Side-chain changes in a nanobody against an NTF2 fold protein

The starting design is a 120-residue nanobody (VHH), modelled with all three CDR loops against an NTF2 fold domain-containing protein from Flavobacteriia. The target sequence may be just one domain of that protein. Every structure and outcome here is a computed prediction, and none is a laboratory measurement.

Target sequence: MESPLIPKKENAIDYAENILFELYGKEKIQYEKPYQIHLICDYWIMTGTLPKGMKGGTFELVFDSWNGKILILKHGK

Starting nanobody: QVQLQESGGGLVQAGGSLRLSCAASGSTSDIAKMGWYRQAPGKQRELLASITLDDITNYADSVKDRFTISRDNAKNTVYLQINSLKPEDTAVYYCNSITIYYYGSRDDYWGQGTQVTVSS

Numbering runs sequentially along each chain and follows no antibody scheme. CDR1 rests on a helical patch of the target at Glu22 and Leu23. CDR2 covers the target's Tyr24, Lys28, His75 and Lys77. CDR3 stretches from the helical patch to the target's Tyr15 and its loop at Asn67 to Lys69. This design is the current lead until a variant improves on it.

Round 1 changes isoleucine 56 to valine in CDR2, and the variant should bind about as well as the current lead. Ile56 lies against the target's Tyr24, Lys28, His75 and Lys77. Valine is similarly branched and one carbon shorter, but its pose is too uncertain to show whether those contacts survive. Isoleucine stays.

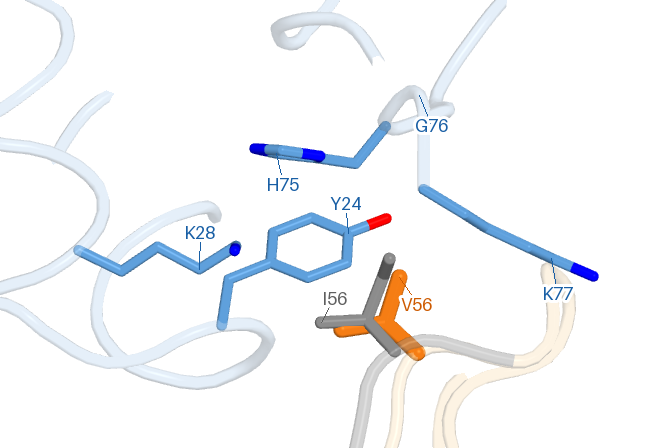
Isoleucine 56 to valine near the target's Tyr24, Lys28, His75 and Lys77, with the old side chain gray, the new one orange and target residues blue. Throughout, dashed lines are the polar contacts of just the one model drawn; only those that persist from model to model count as bonds in the text.

In round 2, changing isoleucine 100 to glutamine in CDR3 likely makes a looser binder than the current lead. Ile100 makes a hydrophobic contact with the target's Leu23. The variant has no reliable pose, but a polar amide is plausibly a poor partner for leucine.

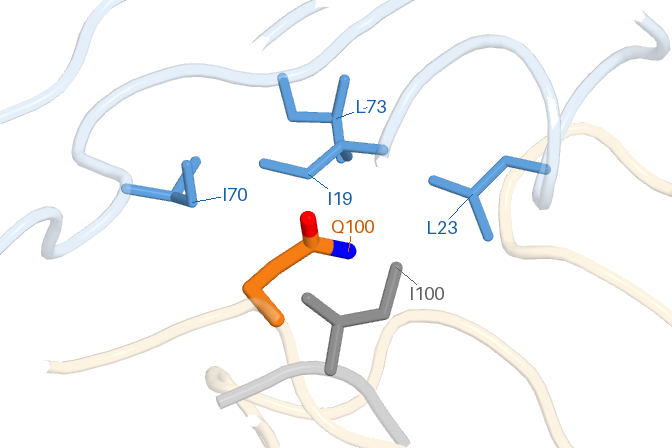
Isoleucine 100 to glutamine, with the target's Ile19, Leu23, Ile70 and Leu73.

If aspartate 54 is changed to isoleucine in CDR2, as in round 3, the prediction is impaired binding. Asp54 nestles against the target's Tyr24 and His75, hydrogen-bonding to the tyrosine and to the histidine's backbone. The variant cannot be placed with confidence. An isoleucine side chain cannot form either bond, which may account for the loss.

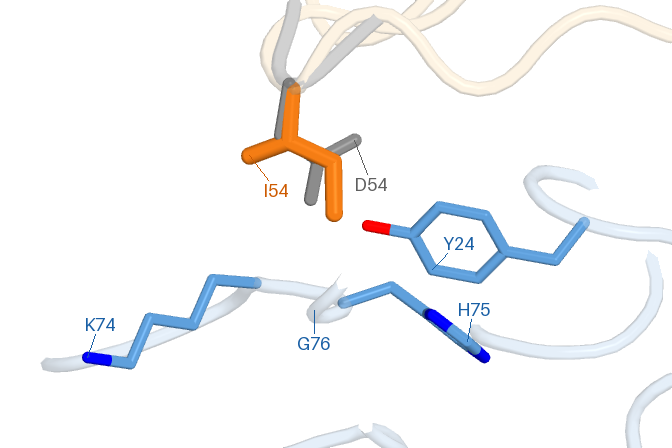
Aspartate 54 to isoleucine, overlaid on the earlier design's pose, with the target's Tyr24, Lys74 and His75.

Round 4 takes tyrosine 101 to phenylalanine in CDR3: predicted binding holds steady. Both residues only graze the target's Ile70, so the hydroxyl appears to add little. The current lead is unchanged.

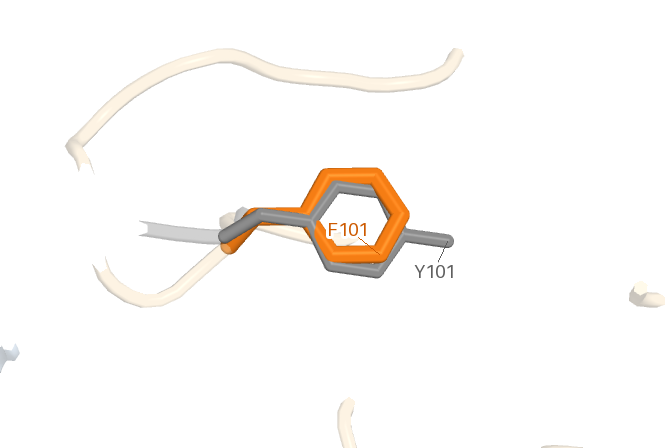
Tyrosine 101 to phenylalanine, with no target residue near enough to draw.

Round 5 changes tyrosine 102 to threonine in CDR3, and this variant should bind more tightly than the current lead. Tyr102 leans on the target's Lys69, whereas Thr102 forms a backbone-to-backbone hydrogen bond with the target's Ile70. That bond does not use the side chain, so the benefit may come from a smaller residue fitting more comfortably beside this loop. Thr102 is carried forward.

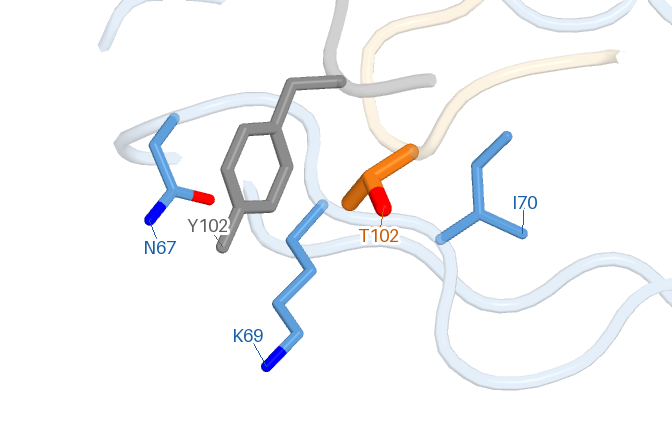
Tyrosine 102 to threonine, with the target's Asn67, Lys69 and Ile70.

In round 6, changing tyrosine 103 to lysine in CDR3 likely makes a far looser binder. In the current lead, Tyr103 rests on the target's Asn67 and Lys69, and its backbone hydrogen-bonds to the target's Tyr15. The variant has no dependable pose. Losing the ring and bringing a positive charge near Lys69 could both contribute.

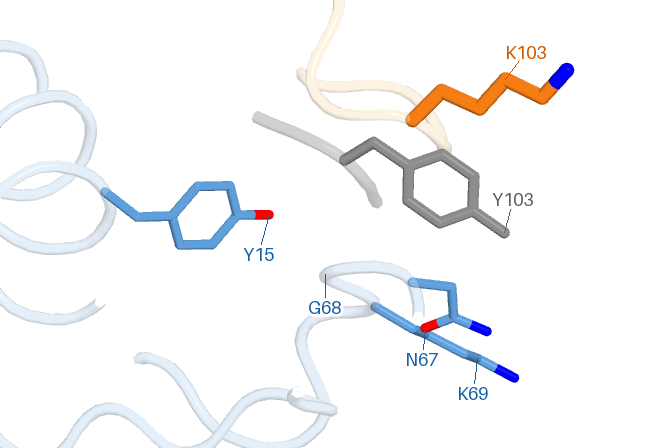
Tyrosine 103 to lysine, overlaid on the earlier design's pose, with the target's Tyr15, Asn67 and Lys69.

If aspartate 108 is changed to histidine in CDR3, as in round 7, the prediction is a large improvement in binding. Asp108 has no lasting contact, while His108 hydrogen-bonds to the target's Glu22. Replacing a negative charge with a hydrogen-bond donor probably suits this acidic spot. Elsewhere, the binder's Lys33 gains a bond to the backbone of the target's Leu23, its Asp54 settles against the target's His75, and its Tyr103 loses the backbone bond to the target's Tyr15. His108 joins the current lead.

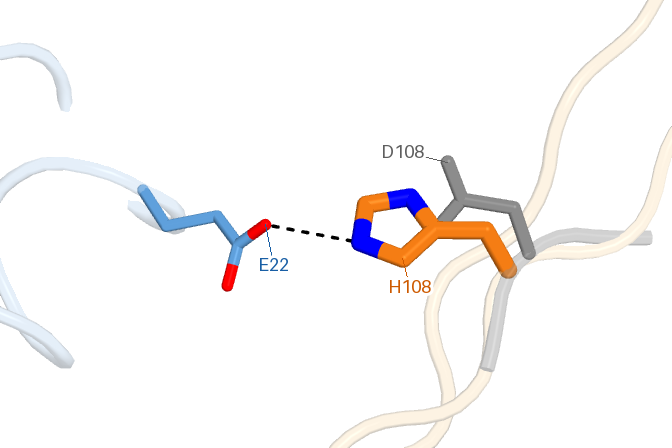
Aspartate 108 to histidine, with the target's Glu22.

Round 8 takes tyrosine 103 to alanine: predicted binding deteriorates. Where the tyrosine lies against the target's Asn67 and Lys69, alanine only brushes Tyr15 and Gly68. A methyl group seems too small to cover this loop.

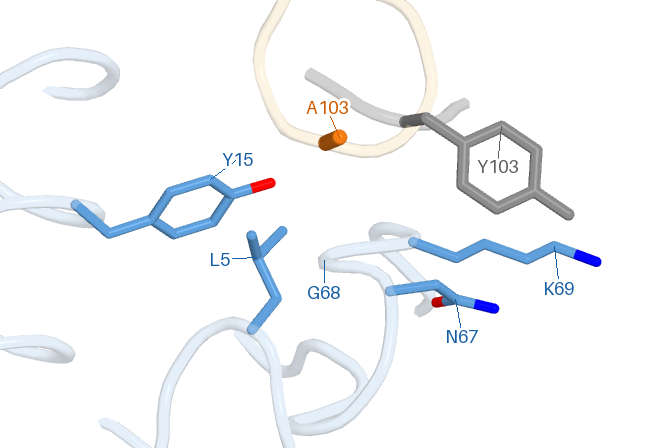
Tyrosine 103 to alanine, with the target's Tyr15, Asn67, Gly68 and Lys69.

Round 9 changes alanine 32 to tyrosine in CDR1, and the variant should bind less tightly than the current lead. Ala32 sits on the target's Leu23. Tyrosine keeps that contact and reaches the target's Leu73, but the binder's Asn58 loses a hydrogen bond to the backbone of the target's Tyr24. The bulky ring may buy its added contact by nudging the rest of the binder out of place.

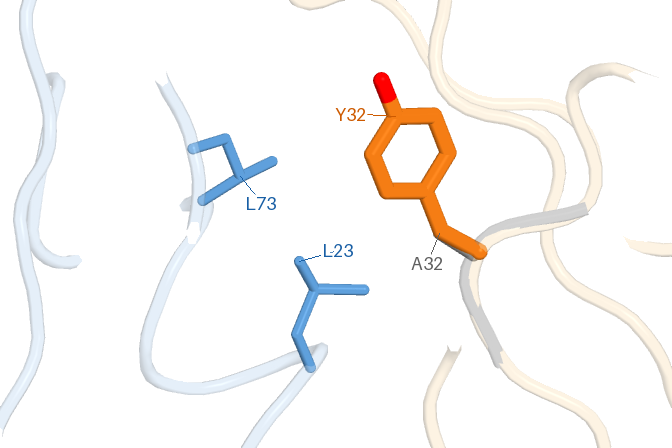
Alanine 32 to tyrosine, with the target's Leu23 and Leu73.

In round 10, changing glycine 104 to isoleucine in CDR3 likely makes a much looser binder. Gly104 only skims the target's Tyr15 and Ile70, and isoleucine finds no stable contact. Its neighbors shift: Thr102 trades its backbone bond with the target's Ile70 for contact with Gly68, and Tyr103 leaves the target's Asn67 and Lys69 for Leu5 and Ile6. CDR3 may need glycine's small size or backbone freedom here.

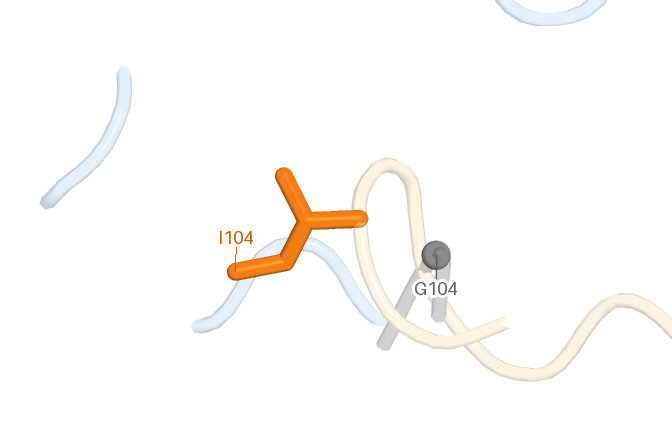
Glycine 104 to isoleucine, with the old binder overlaid on the new pose and no target residue near enough to draw.

If isoleucine 98 is changed to leucine in CDR3, as in round 11, the prediction is improved binding. Ile98 contacts the target's Glu22, while leucine reaches both Glu22 and Leu23. The binder also gains contacts from Thr52 to the target's Leu23 and from Ile100 to its Leu73, plus a salt bridge from Asp55 to its Lys77. The binder's Ala32 and Asp54 ease away from the target's Leu23 and His75, respectively. Branching one carbon farther from the backbone seems to fit the helical patch better, and Leu98 is carried forward.

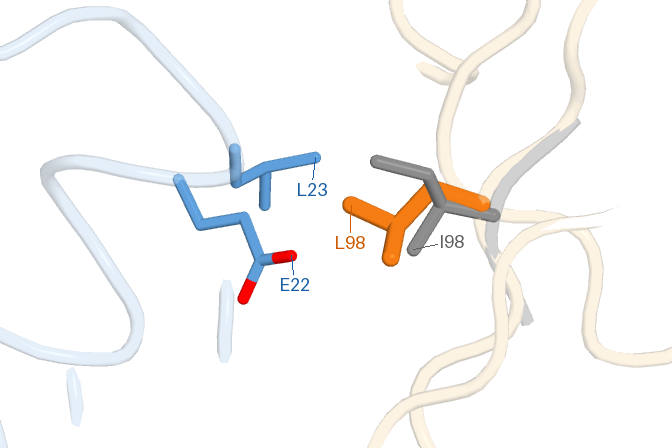
Isoleucine 98 to leucine, with the target's Glu22 and Leu23.

Round 12 takes tyrosine 103 to alanine again, now alongside Leu98: predicted binding declines. The ring's packing on the target's Asn67 and Lys69 gives way to glancing contacts with Tyr15, Gly68 and Lys69. The binder's Arg106 gains a bond to the backbone of the target's Asn18, but its Asp55 loses the salt bridge to Lys77. Alanine again appears too small.

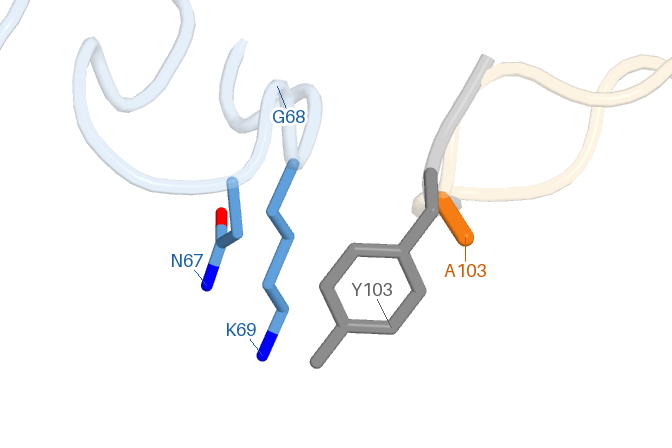
Tyrosine 103 to alanine, with the target's Asn67, Gly68 and Lys69.

Round 13 repeats glycine 104 to isoleucine on the current lead, and the variant should bind far less tightly. Glycine's faint contacts with the target's Tyr15, Ile19, Gly68 and Ile70 vanish. The binder's Tyr101 gains a backbone bond to the target's Ile70, and its Asp54 shifts from the target's Tyr24 toward Lys74 and His75. Meanwhile its Lys33 loses the bond to the backbone of the target's Leu23, and its Leu98 loses contact with that leucine. Such scattered effects suggest that glycine helps seat the whole binder.

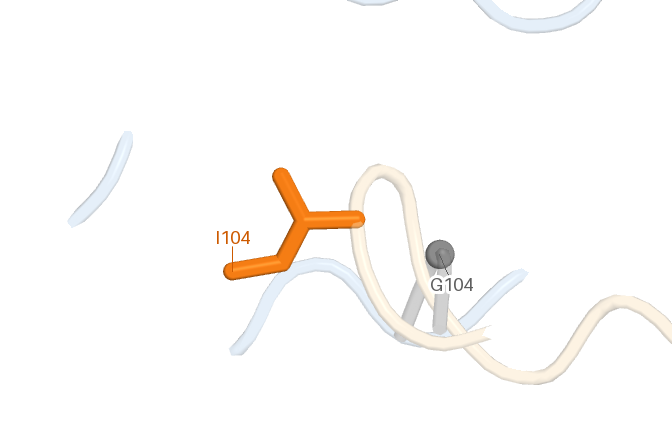
Glycine 104 to isoleucine, with the old binder superimposed on the new pose and no target residue within drawing range.

In round 14, changing threonine 102 back to tyrosine likely makes a looser binder. Both residues form the backbone bond with the target's Ile70, but in this setting only threonine sits against the target's Lys69. The bond alone therefore cannot explain threonine's advantage, and its compact shape is the more plausible reason.

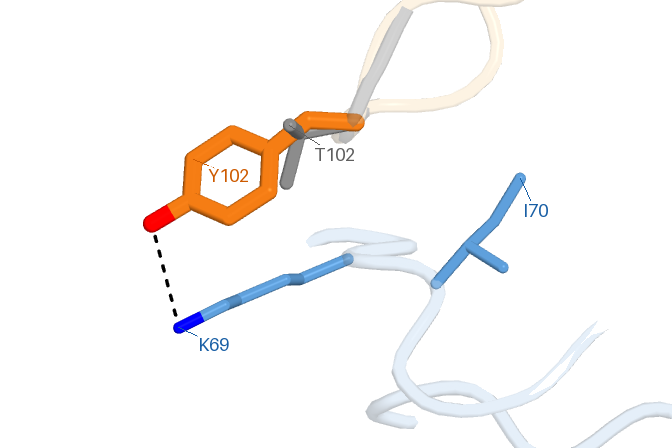
Threonine 102 to tyrosine, with the target's Lys69 and Ile70.

If lysine 33 is changed to methionine in CDR1, as in round 15, the prediction is severely impaired binding. Lys33 lies on the target's Leu23 and hydrogen-bonds to the backbone of Glu22 and Leu23. Methionine keeps the packing without the bonds. The binder's Leu98 and Thr102 also lose contact with the target's Leu23 and Lys69, respectively, although its Arg106 gains a bond to the backbone of the target's Asn18. Lysine's charged tip, which can donate hydrogen bonds to backbone carbonyls, is probably what is missing.

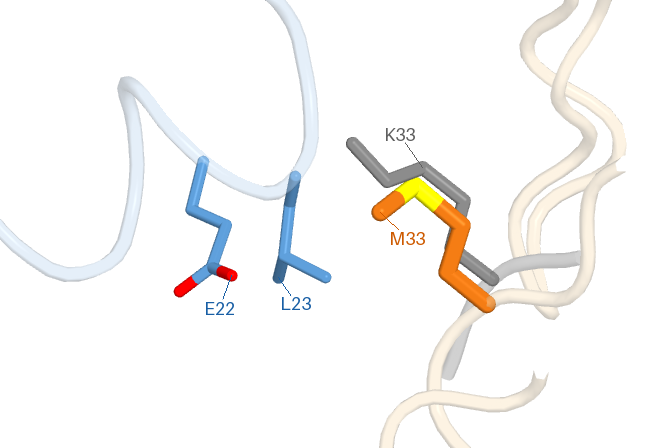
Lysine 33 to methionine, with the target's Glu22 and Leu23.

Round 16 takes lysine 33 to glutamate: predicted binding falls sharply. Glutamate still touches the target's Leu23, but it cannot donate the hydrogen bonds and may repel the target's Glu22. The binder's Leu98, Ile100 and Arg106 lose contact with the target's Leu23, Leu73 and Ile19, respectively, while its Asp54 gains contact with the target's Lys74 and His75.

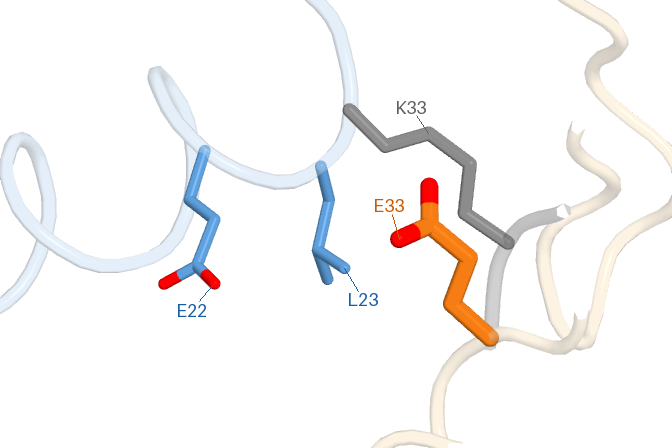
Lysine 33 to glutamate, with the target's Glu22 and Leu23.

Round 17 changes lysine 33 to isoleucine, and this variant should bind much less tightly than the current lead. Its pose is too uncertain to read contacts from. Like methionine and glutamate, isoleucine cannot supply lysine's bonds to the target's backbone, which is the likely common cause.

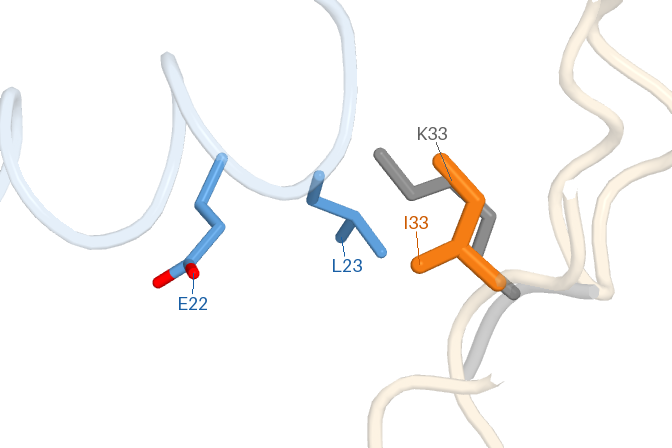
Lysine 33 to isoleucine, with the target's Glu22 and Leu23.

In round 18, changing alanine 32 to serine likely leaves the binder neither tighter nor looser. Both small residues make only a glancing contact with the target's Leu23, and the hydroxyl finds no partner on the target. Alanine stays.

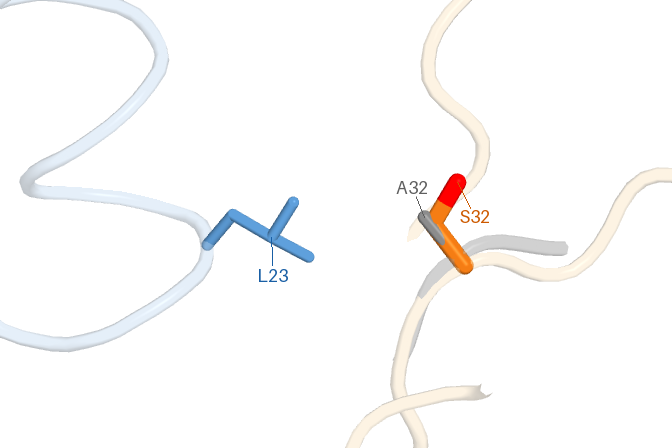
Alanine 32 to serine, with the target's Leu23.

The best design overall comes from round 11 and combines isoleucine 98 to leucine, tyrosine 102 to threonine and aspartate 108 to histidine. Its interface is modelled with confidence, and it is predicted to bind far better than the starting design.

Final nanobody: QVQLQESGGGLVQAGGSLRLSCAASGSTSDIAKMGWYRQAPGKQRELLASITLDDITNYADSVKDRFTISRDNAKNTVYLQINSLKPEDTAVYYCNSLTIYTYGSRDHYWGQGTQVTVSS

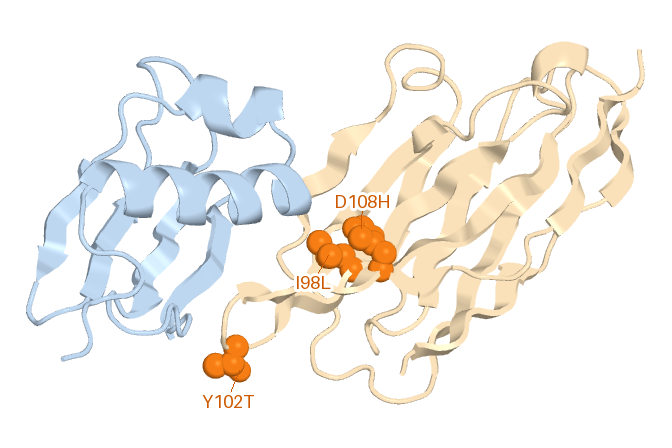
The final complex, with the target pale blue, the binder pale orange and the side chains that differ from the start as orange spheres.

The predictions favor a binder built around the target's Glu22 and Leu23. Lysine at binder position 33 bonds to their backbone, and His108 and Arg106 offer Glu22 a hydrogen bond and a salt bridge, though Arg106 is never varied. Leu23 is best met by aliphatic side chains, with leucine at 98 and isoleucine at 100. In CDR2, the favored design keeps Asp54 for its bonds to the target's Tyr24 and His75. Valine appears tolerable in place of Ile56, while Thr52, Asp55 and Asn58 make contacts that go untested. Along the target's Asn67 to Ile70 loop, the preferred CDR3 has a compact threonine at 102, a tyrosine ring at 103 and glycine at 104.

The predictions argue against replacing Lys33 with a hydrophobic or acidic residue, or leaving an acid at 108. They also disfavor isoleucine at 54, glutamine at 100, alanine or lysine at 103, and added bulk at 32, 102 or 104, even where the original residue hardly meets the target.